Client: The target is human KIAA0992 protein: GSSGSSGFRPHFLQAPGDLTVQEGKLCRMDCKVSGLPTPDLSWQLDGKPVRPDSAHKMLVRENGVHSLIIEPVTSRDAGIYTCIATNRAGQNSFSLELVVAAKESGPSSG
The starting minibinder is: NLSKKDRELIEDSFVLALKLAEGDEKIMKLAKSMMEKFVEKVVKSEEDRKNLLEDINEYHNLIIKMPREAAAQ

Structure prediction before any mutation:
Amino acid sequence: GSSGSSGFRPHFLQAPGDLTVQEGKLCRMDCKVSGLPTPDLSWQLDGKPVRPDSAHKMLVRENGVHSLIIEPVTSRDAGIYTCIATNRAGQNSFSLELVVAAKESGPSSG
Amino acid sequence: NLSKKDRELIEDSFVLALKLAEGDEKIMKLAKSMMEKFVEKVVKSEEDRKNLLEDINEYHNLIIKMPREAAAQ
């Protein structure tokens, strides 16, 4: 446009904190992001891109809400997740740690 | 004239004020008005001032369309 003002850096209005999820269960990471223009999002685990597949789904919802859904969670999913939002005005990110607890949930004799 | 750091501080301050409004449209409108007056008084470059005011207006319109956040995070 005629102004150089067509941008506002992404801002995370909501972001999840650290999580502990039992192996084999579902993990859902929801965030809400604003920005002008609408930012593009990507997810990393320990600095490596998380690719969509049958166990890792990325949903774009209304009103800036984005989800990473992991089901079933395995020990290989544990680590530091970073969500990176980018538009032409800039970039922003948040990080959280996912701890994966073993399936054994009941008390044992020990 | 308007440094990247100063622009980002203004952006971050406005975003914080809008988050603190917790979806109350009257409070969000007040925050916008106060930020506009601040920008008009402190941003000397006419071009920078116009661009920032336009961005503030567009961002406010974006946030109004997003539903109120859930109570206390």
């Amino acid at each position: 446009g005629s102004s150089g003002s067509s941008g506002f850096r992404p801002h995370f209005l909501q972001a999840p904190g650290d999580l502990t999820v039992q192996e084999g269960k579902l993990c859902r990471m929801d965030c809400k992001v604003s920005g002008l223009p609408t930012p593009d999002l990507s997810w990393q685990l320990d600095g490596k891109p998380v690719r969509p597949d049958s166990a890792h789904k990325m949903l774009v919802r209304e009103n800036g809400v984005h989800s990473l859904i992991i089901e079933p969670v395995t020990s290989r999913d544990a680590g530091i997740y970073t969500c990176i939002a980018t538009n032409r005005a800039g970039q922003n990110s948040f990080s959280l740690e996912l701890v994966v607890a073993a399936k054994e949930s009941g008390p044992s004799s020990g | 004239n308007l440094s990247k750091k100063d622009r980002e501080l203004i952006e971050d301050s406005f975003v914080l004020a809008l988050k603190l409004a917790e979806g109350d449209e009257k409070i969000m409108k007040l925050a916008k008005s106060m930020m506009e007056k601040f920008v008009e008084k402190v941003v000397k470059s006419e071009e920078d001032r116009k661009n920032l005011l336009e961005d503030i207006n567009e961002y406010h319109n974006l946030i109004i369309k997003m539903p109120r956040e859930a109570a206390a995070q």

Consultant: All the structures and binding changes here are computed predictions, not measurements.

Client: I'm worried that D55P, M66I and E69K in the binder might wreck binding. Should I be?

Consultant: Yes, binding is predicted to worsen greatly. In the parent sequence, D55 rests against target F8, M66 meets target K32, S34 and N63, and E69 is peripheral. The variant has no reliable placement. Proline may disrupt helix 3, though its effect isn't isolated.

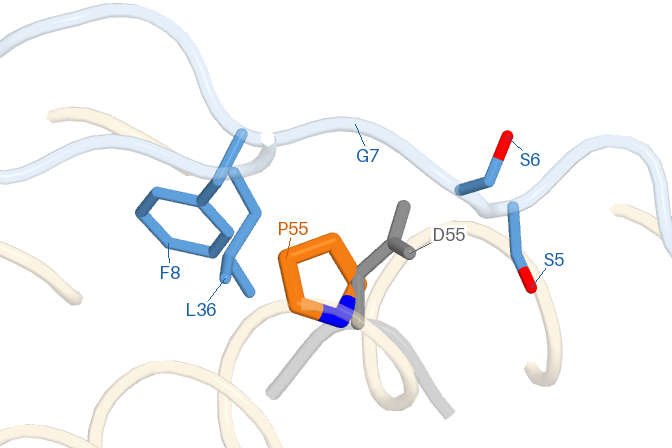
D55P overlaid on the parent pose near target G7 and F8, with the old side chain gray, the new orange and target residues blue. Only one of the repeated predictions is pictured each time, with dashes for its possible hydrogen bonds; some don't hold up in repeat predictions, and the text doesn't count them.

Client: N51M, Y59M and M66Q: keep or toss?

Consultant: Toss; predicted binding falls sharply. M51 still touches target G4, and Q66 hydrogen-bonds to target K32. M59 keeps contact with target F8 but lacks tyrosine's ring and its hydrogen bond to target S34. Binder E11 also loses its salt bridge to target R9. Either loss could matter.

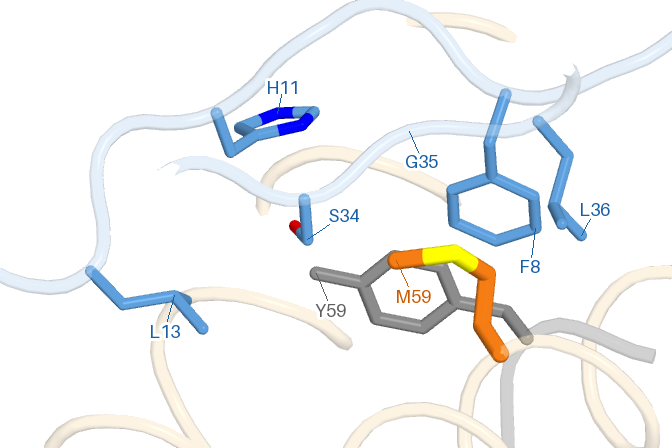
Y59M near target F8, S34 and L36.

Client: Assume E11Q, D55I and L62F are introduced. Is binding predicted to drop?

Consultant: Yes, steeply, with no dependable pose. Neutral glutamine cannot replace E11's salt bridge to target R9. The others alter D55's contact with target F8 and L62's with target L36, so the blame can't be divided.

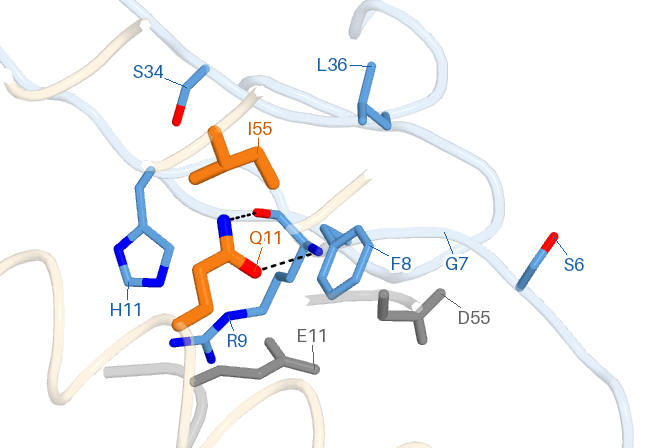
E11Q and D55I near target F8 and R9.

Client: What's the binding verdict on V15N?

Consultant: Unfavorable: much weaker predicted binding. V15 sits in helix 1 against target H11, and the variant can't be placed with confidence. This lone substitution suggests the spot needs a nonpolar side chain.

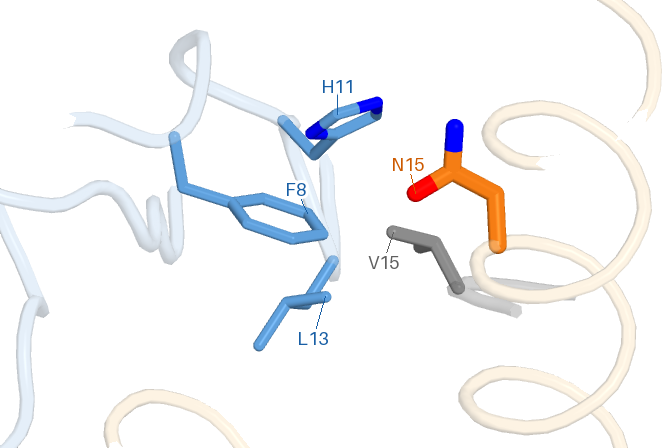
V15N overlaid on the parent pose near target F8, H11 and L13.

Client: Should I worry about M34L?

Consultant: No, it seems to leave predicted binding alone. Neither residue at this helix 2 position touches the target consistently. Binder F14 gains contact with target F8, and binder D55 a hydrogen bond to target G7's backbone, without evident benefit. The parent sequence stays.

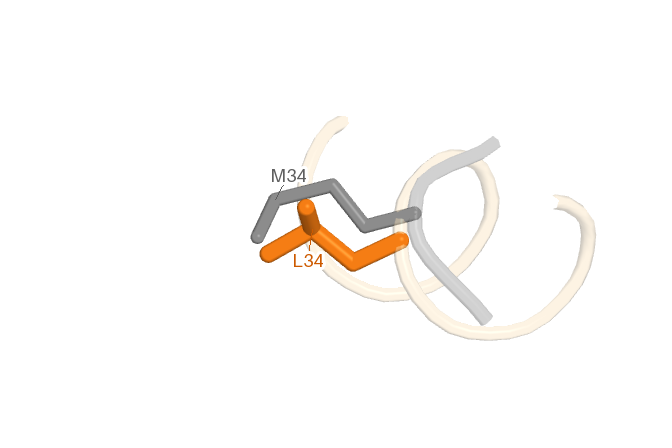
M34L, with no target residue close enough to draw.

Client: N51E: keep or toss?

Consultant: Keep; predicted binding improves, making this the parent sequence. N51 in helix 3 merely touches target G4, whereas E51 hydrogen-bonds to target S6's backbone. Glutamate's longer reach plausibly helps secure this loop. Binder E11 also gains a hydrogen bond to target R9's backbone.

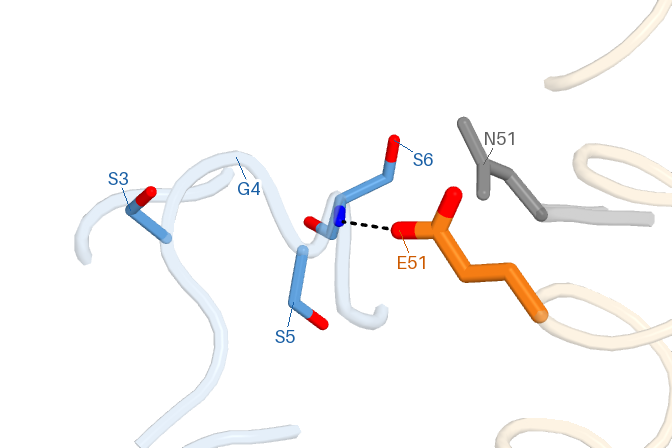
N51E near target G4 and S6.

Client: Assume E51L, I56L and Y59H go in. Is binding predicted to drop?

Consultant: Yes, it is. L56 adds packing against target F8, and H59 preserves the hydrogen bond to target S34 but leaves target L36. L51 cannot make glutamate's bond to target S6, which may outweigh the added packing.

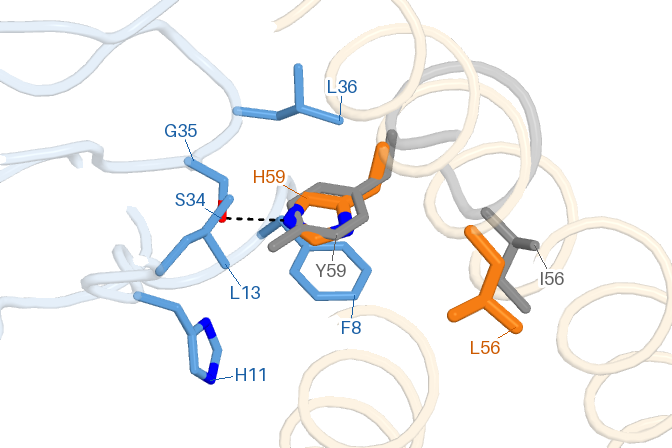
Y59H and I56L near target F8, S34 and L36.

Client: What's the verdict on R7E, E11R and A70S?

Consultant: Unfavorable: weaker predicted binding. E7 loses arginine's hydrogen bond to target G7's backbone. R11 picks up a bond there, but replaces the salt bridge to target R9 with a probably unwelcome positive charge. S70 gives up alanine's contacts with target Q14 and D30 through K32.

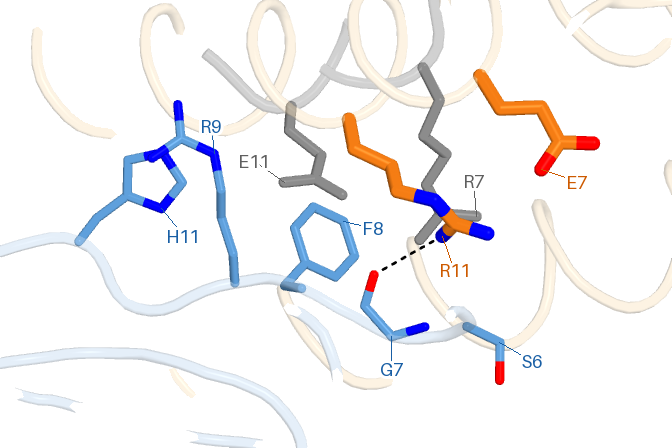
E11R and R7E near target G7, F8 and R9.

Client: I'm worried about V15I with D55E. Should I be?

Consultant: Yes, binding is predicted to worsen a lot. I15 still meets target H11, and E55 still meets target G7 and F8. However, binder R7 and E51 lose their hydrogen bonds to the target's loop backbone. Perhaps the larger side chains disturb the fit.

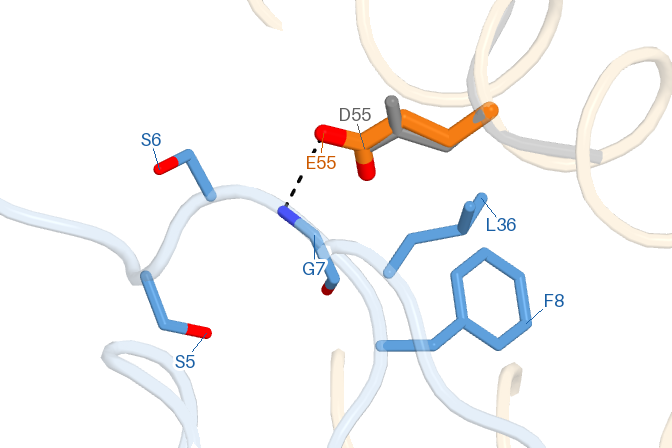
D55E near target S6, G7 and F8.

Client: R7Q and A71G: keep or toss?

Consultant: Toss; modelled binding is far weaker. Q7 only brushes target S6, losing the bond to target G7, and binder E8 loses its salt bridge to target R9. A71 only grazes target D30, so losing arginine seems the likelier cause, although glycine could loosen the helix end.

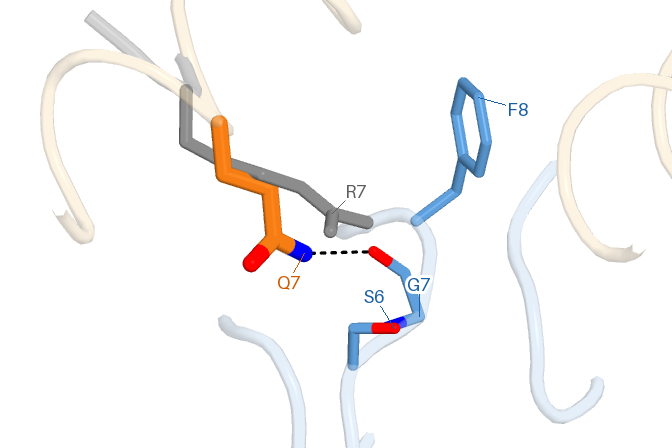
R7Q near target S6, G7 and F8.

Client: Assume A71F and A72V are introduced. Does predicted binding drop?

Consultant: Yes, it drops. Both alanines make only glancing contacts. F71 settles against target D30 and V72 skims target R61, but binder R68 and A70 lose their backbone hydrogen bonds to target Q14. Extra bulk may displace the end of helix 3.

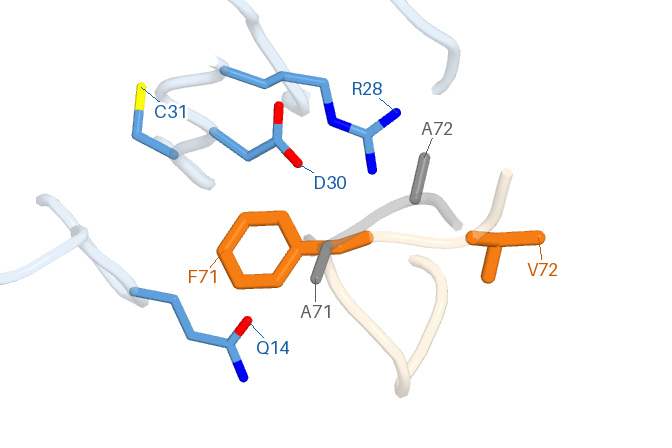
A71F and A72V near target Q14, R28 and D30.

Client: What's the verdict on E58Y with A70K?

Consultant: Unfavorable: far weaker predicted binding, and no trustworthy pose. E58 lies against target L36, and A70 against target D30 through K32. Either larger replacement could crowd the interface, and lysine might repel target K32.

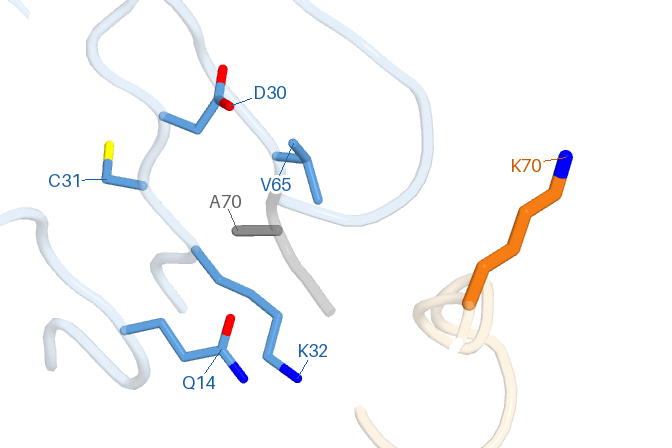
A70K overlaid on the parent pose near target Q14, D30 and K32.

Client: Might E51R, L62P and M66R wreck binding?

Consultant: Yes, the predicted loss is large, and the placement is uncertain. The step removes the glutamate bonded to target S6, puts proline inside helix 3 beside target S34, and brings positive charge where M66 meets target L13 and K32. Any could be responsible.

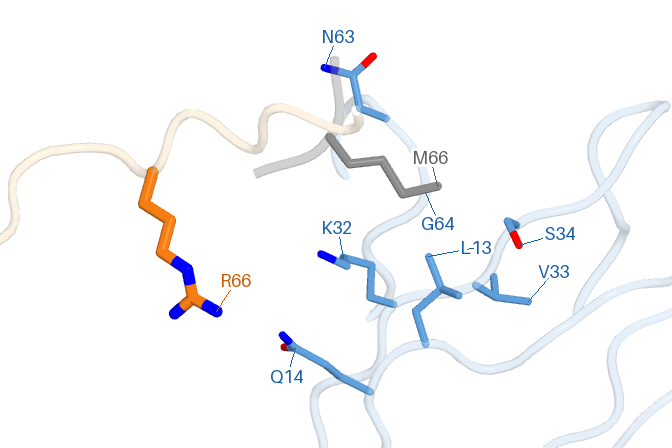
M66R overlaid on the parent pose near target L13, K32 and N63.

Client: D55S and E58A: keep or toss?

Consultant: Keep; predicted binding improves, so both enter the parent sequence. S55 retains the hydrogen bond to target G7 while leaving target F8. A58 largely withdraws from target L36, which binder L62 now contacts. Leucine may suit that nonpolar neighbor better than glutamate, but neither substitution is isolated.

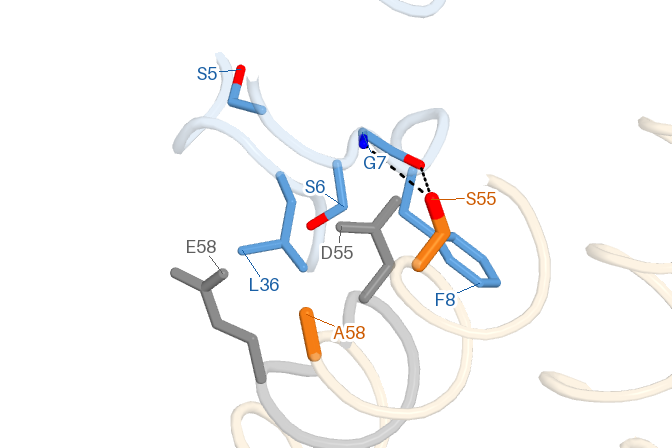
D55S and E58A near target G7, F8 and L36.

Client: Assume A58V is added. Is binding predicted to drop?

Consultant: Yes. Valine makes fuller contact with target L36 than alanine does, yet binder E8 loses its salt bridge to target R9. The local contacts don't explain the decline; valine's poorer fit to a helix may contribute.

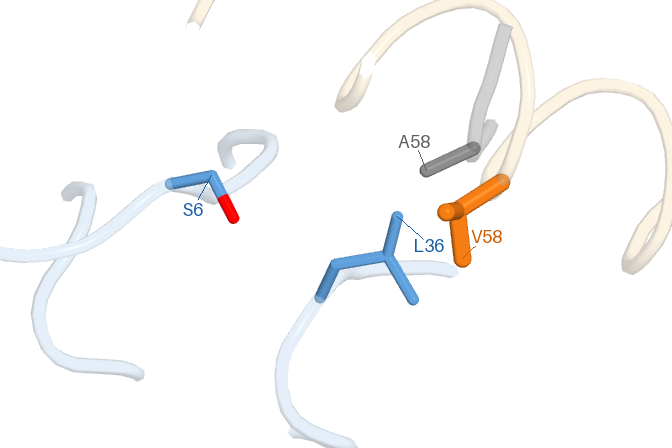
A58V near target S6 and L36.

Client: What's the verdict on E8N, S55D and P67A?

Consultant: Favorable: stronger predicted binding, and all three join the parent sequence. N8 trades a salt bridge for hydrogen bonds with target R9. The restored D55 bonds to target S5 and S6 instead of G7, and binder R7 and E51 add bonds to S6. A67 drops proline's contacts with target K32 and N63. The richer polar network may explain the shared gain.

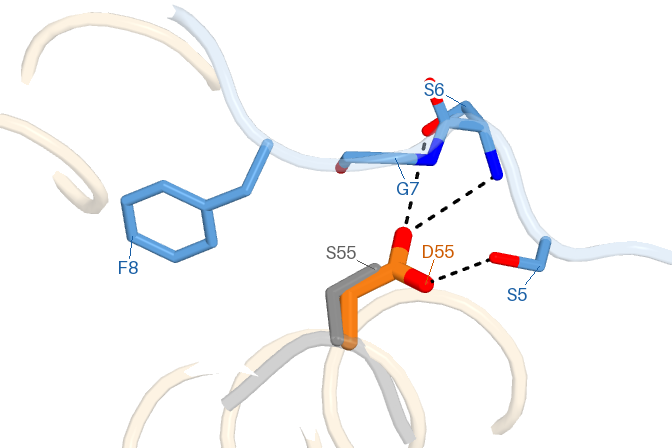
S55D near target S5, S6 and G7.

Client: Should I be worried about E11Y with D55H?

Consultant: Yes, binding is predicted to suffer badly. Y11 still touches target F8 but loses the salt bridge and hydrogen bond to target R9. H55 lies against target G7 and L36 instead of bonding to S5 and S6. Packing apparently can't replace those polar links.

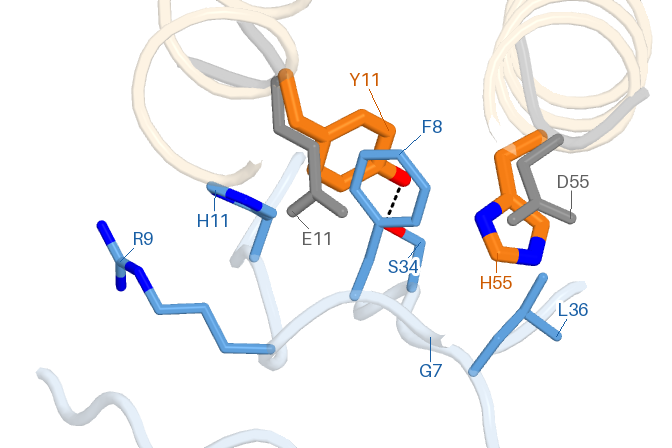
D55H and E11Y near target G7, F8 and R9, with the old binder overlaid on the new pose.

Client: E11L, A58E and E69T: keep or toss?

Consultant: Toss; computed binding is much weaker. E58 regains contact with target L36, and T69 meets target N63 as glutamate does. L11 keeps target F8 but loses R9, and binder N8's hydrogen bonds to R9 vanish too. That again points to E11, without isolating it.

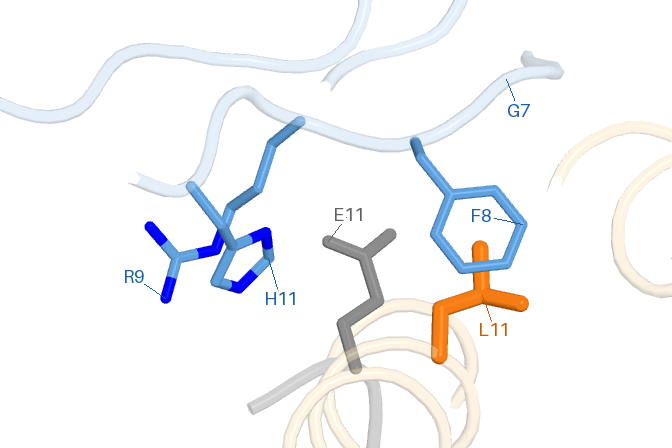
E11L near target F8 and R9.

Client: Which design comes out best?

Consultant: The one with E8N, N51E, E58A and P67A, predicted to bind far better than the start, with a confidently modelled interface: NLSKKDRNLIEDSFVLALKLAEGDEKIMKLAKSMMEKFVEKVVKSEEDRKELLEDINAYHNLIIKMAREAAAQ

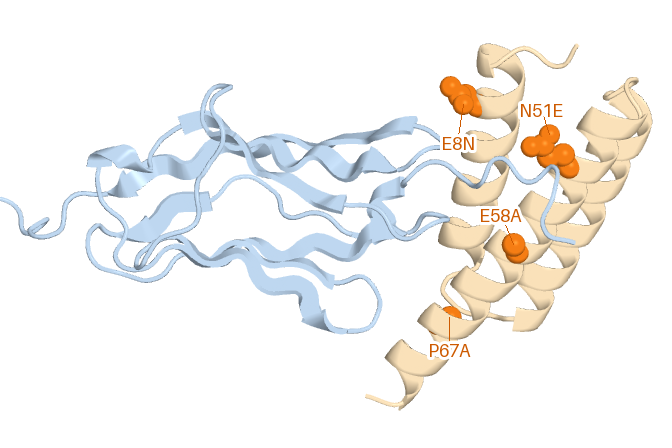
The final complex, target pale blue and binder pale orange, with side chains that differ from the start as orange spheres.

Client: So what does this target want from a binder?

Consultant: The predictions favor polar partners for the target loop from S5 to R9: binder R7, E51 and D55 for hydrogen bonds to the serines and glycine, and N8 with acidic E11 and D12 for R9. They also favor binder F14, V15 and Y59 around target F8, with Y59 hydrogen-bonding to target S34. Binder K19 and M66 cover target L13, and binder L62 covers target L36, with a small alanine at binder position 58.

The clearest things to avoid are asparagine at binder position 15 and valine at 58. Combined substitutions also argue, less directly, against replacing R7 or E11, adding proline within helix 3, and enlarging position 55 or the binder's terminal alanines.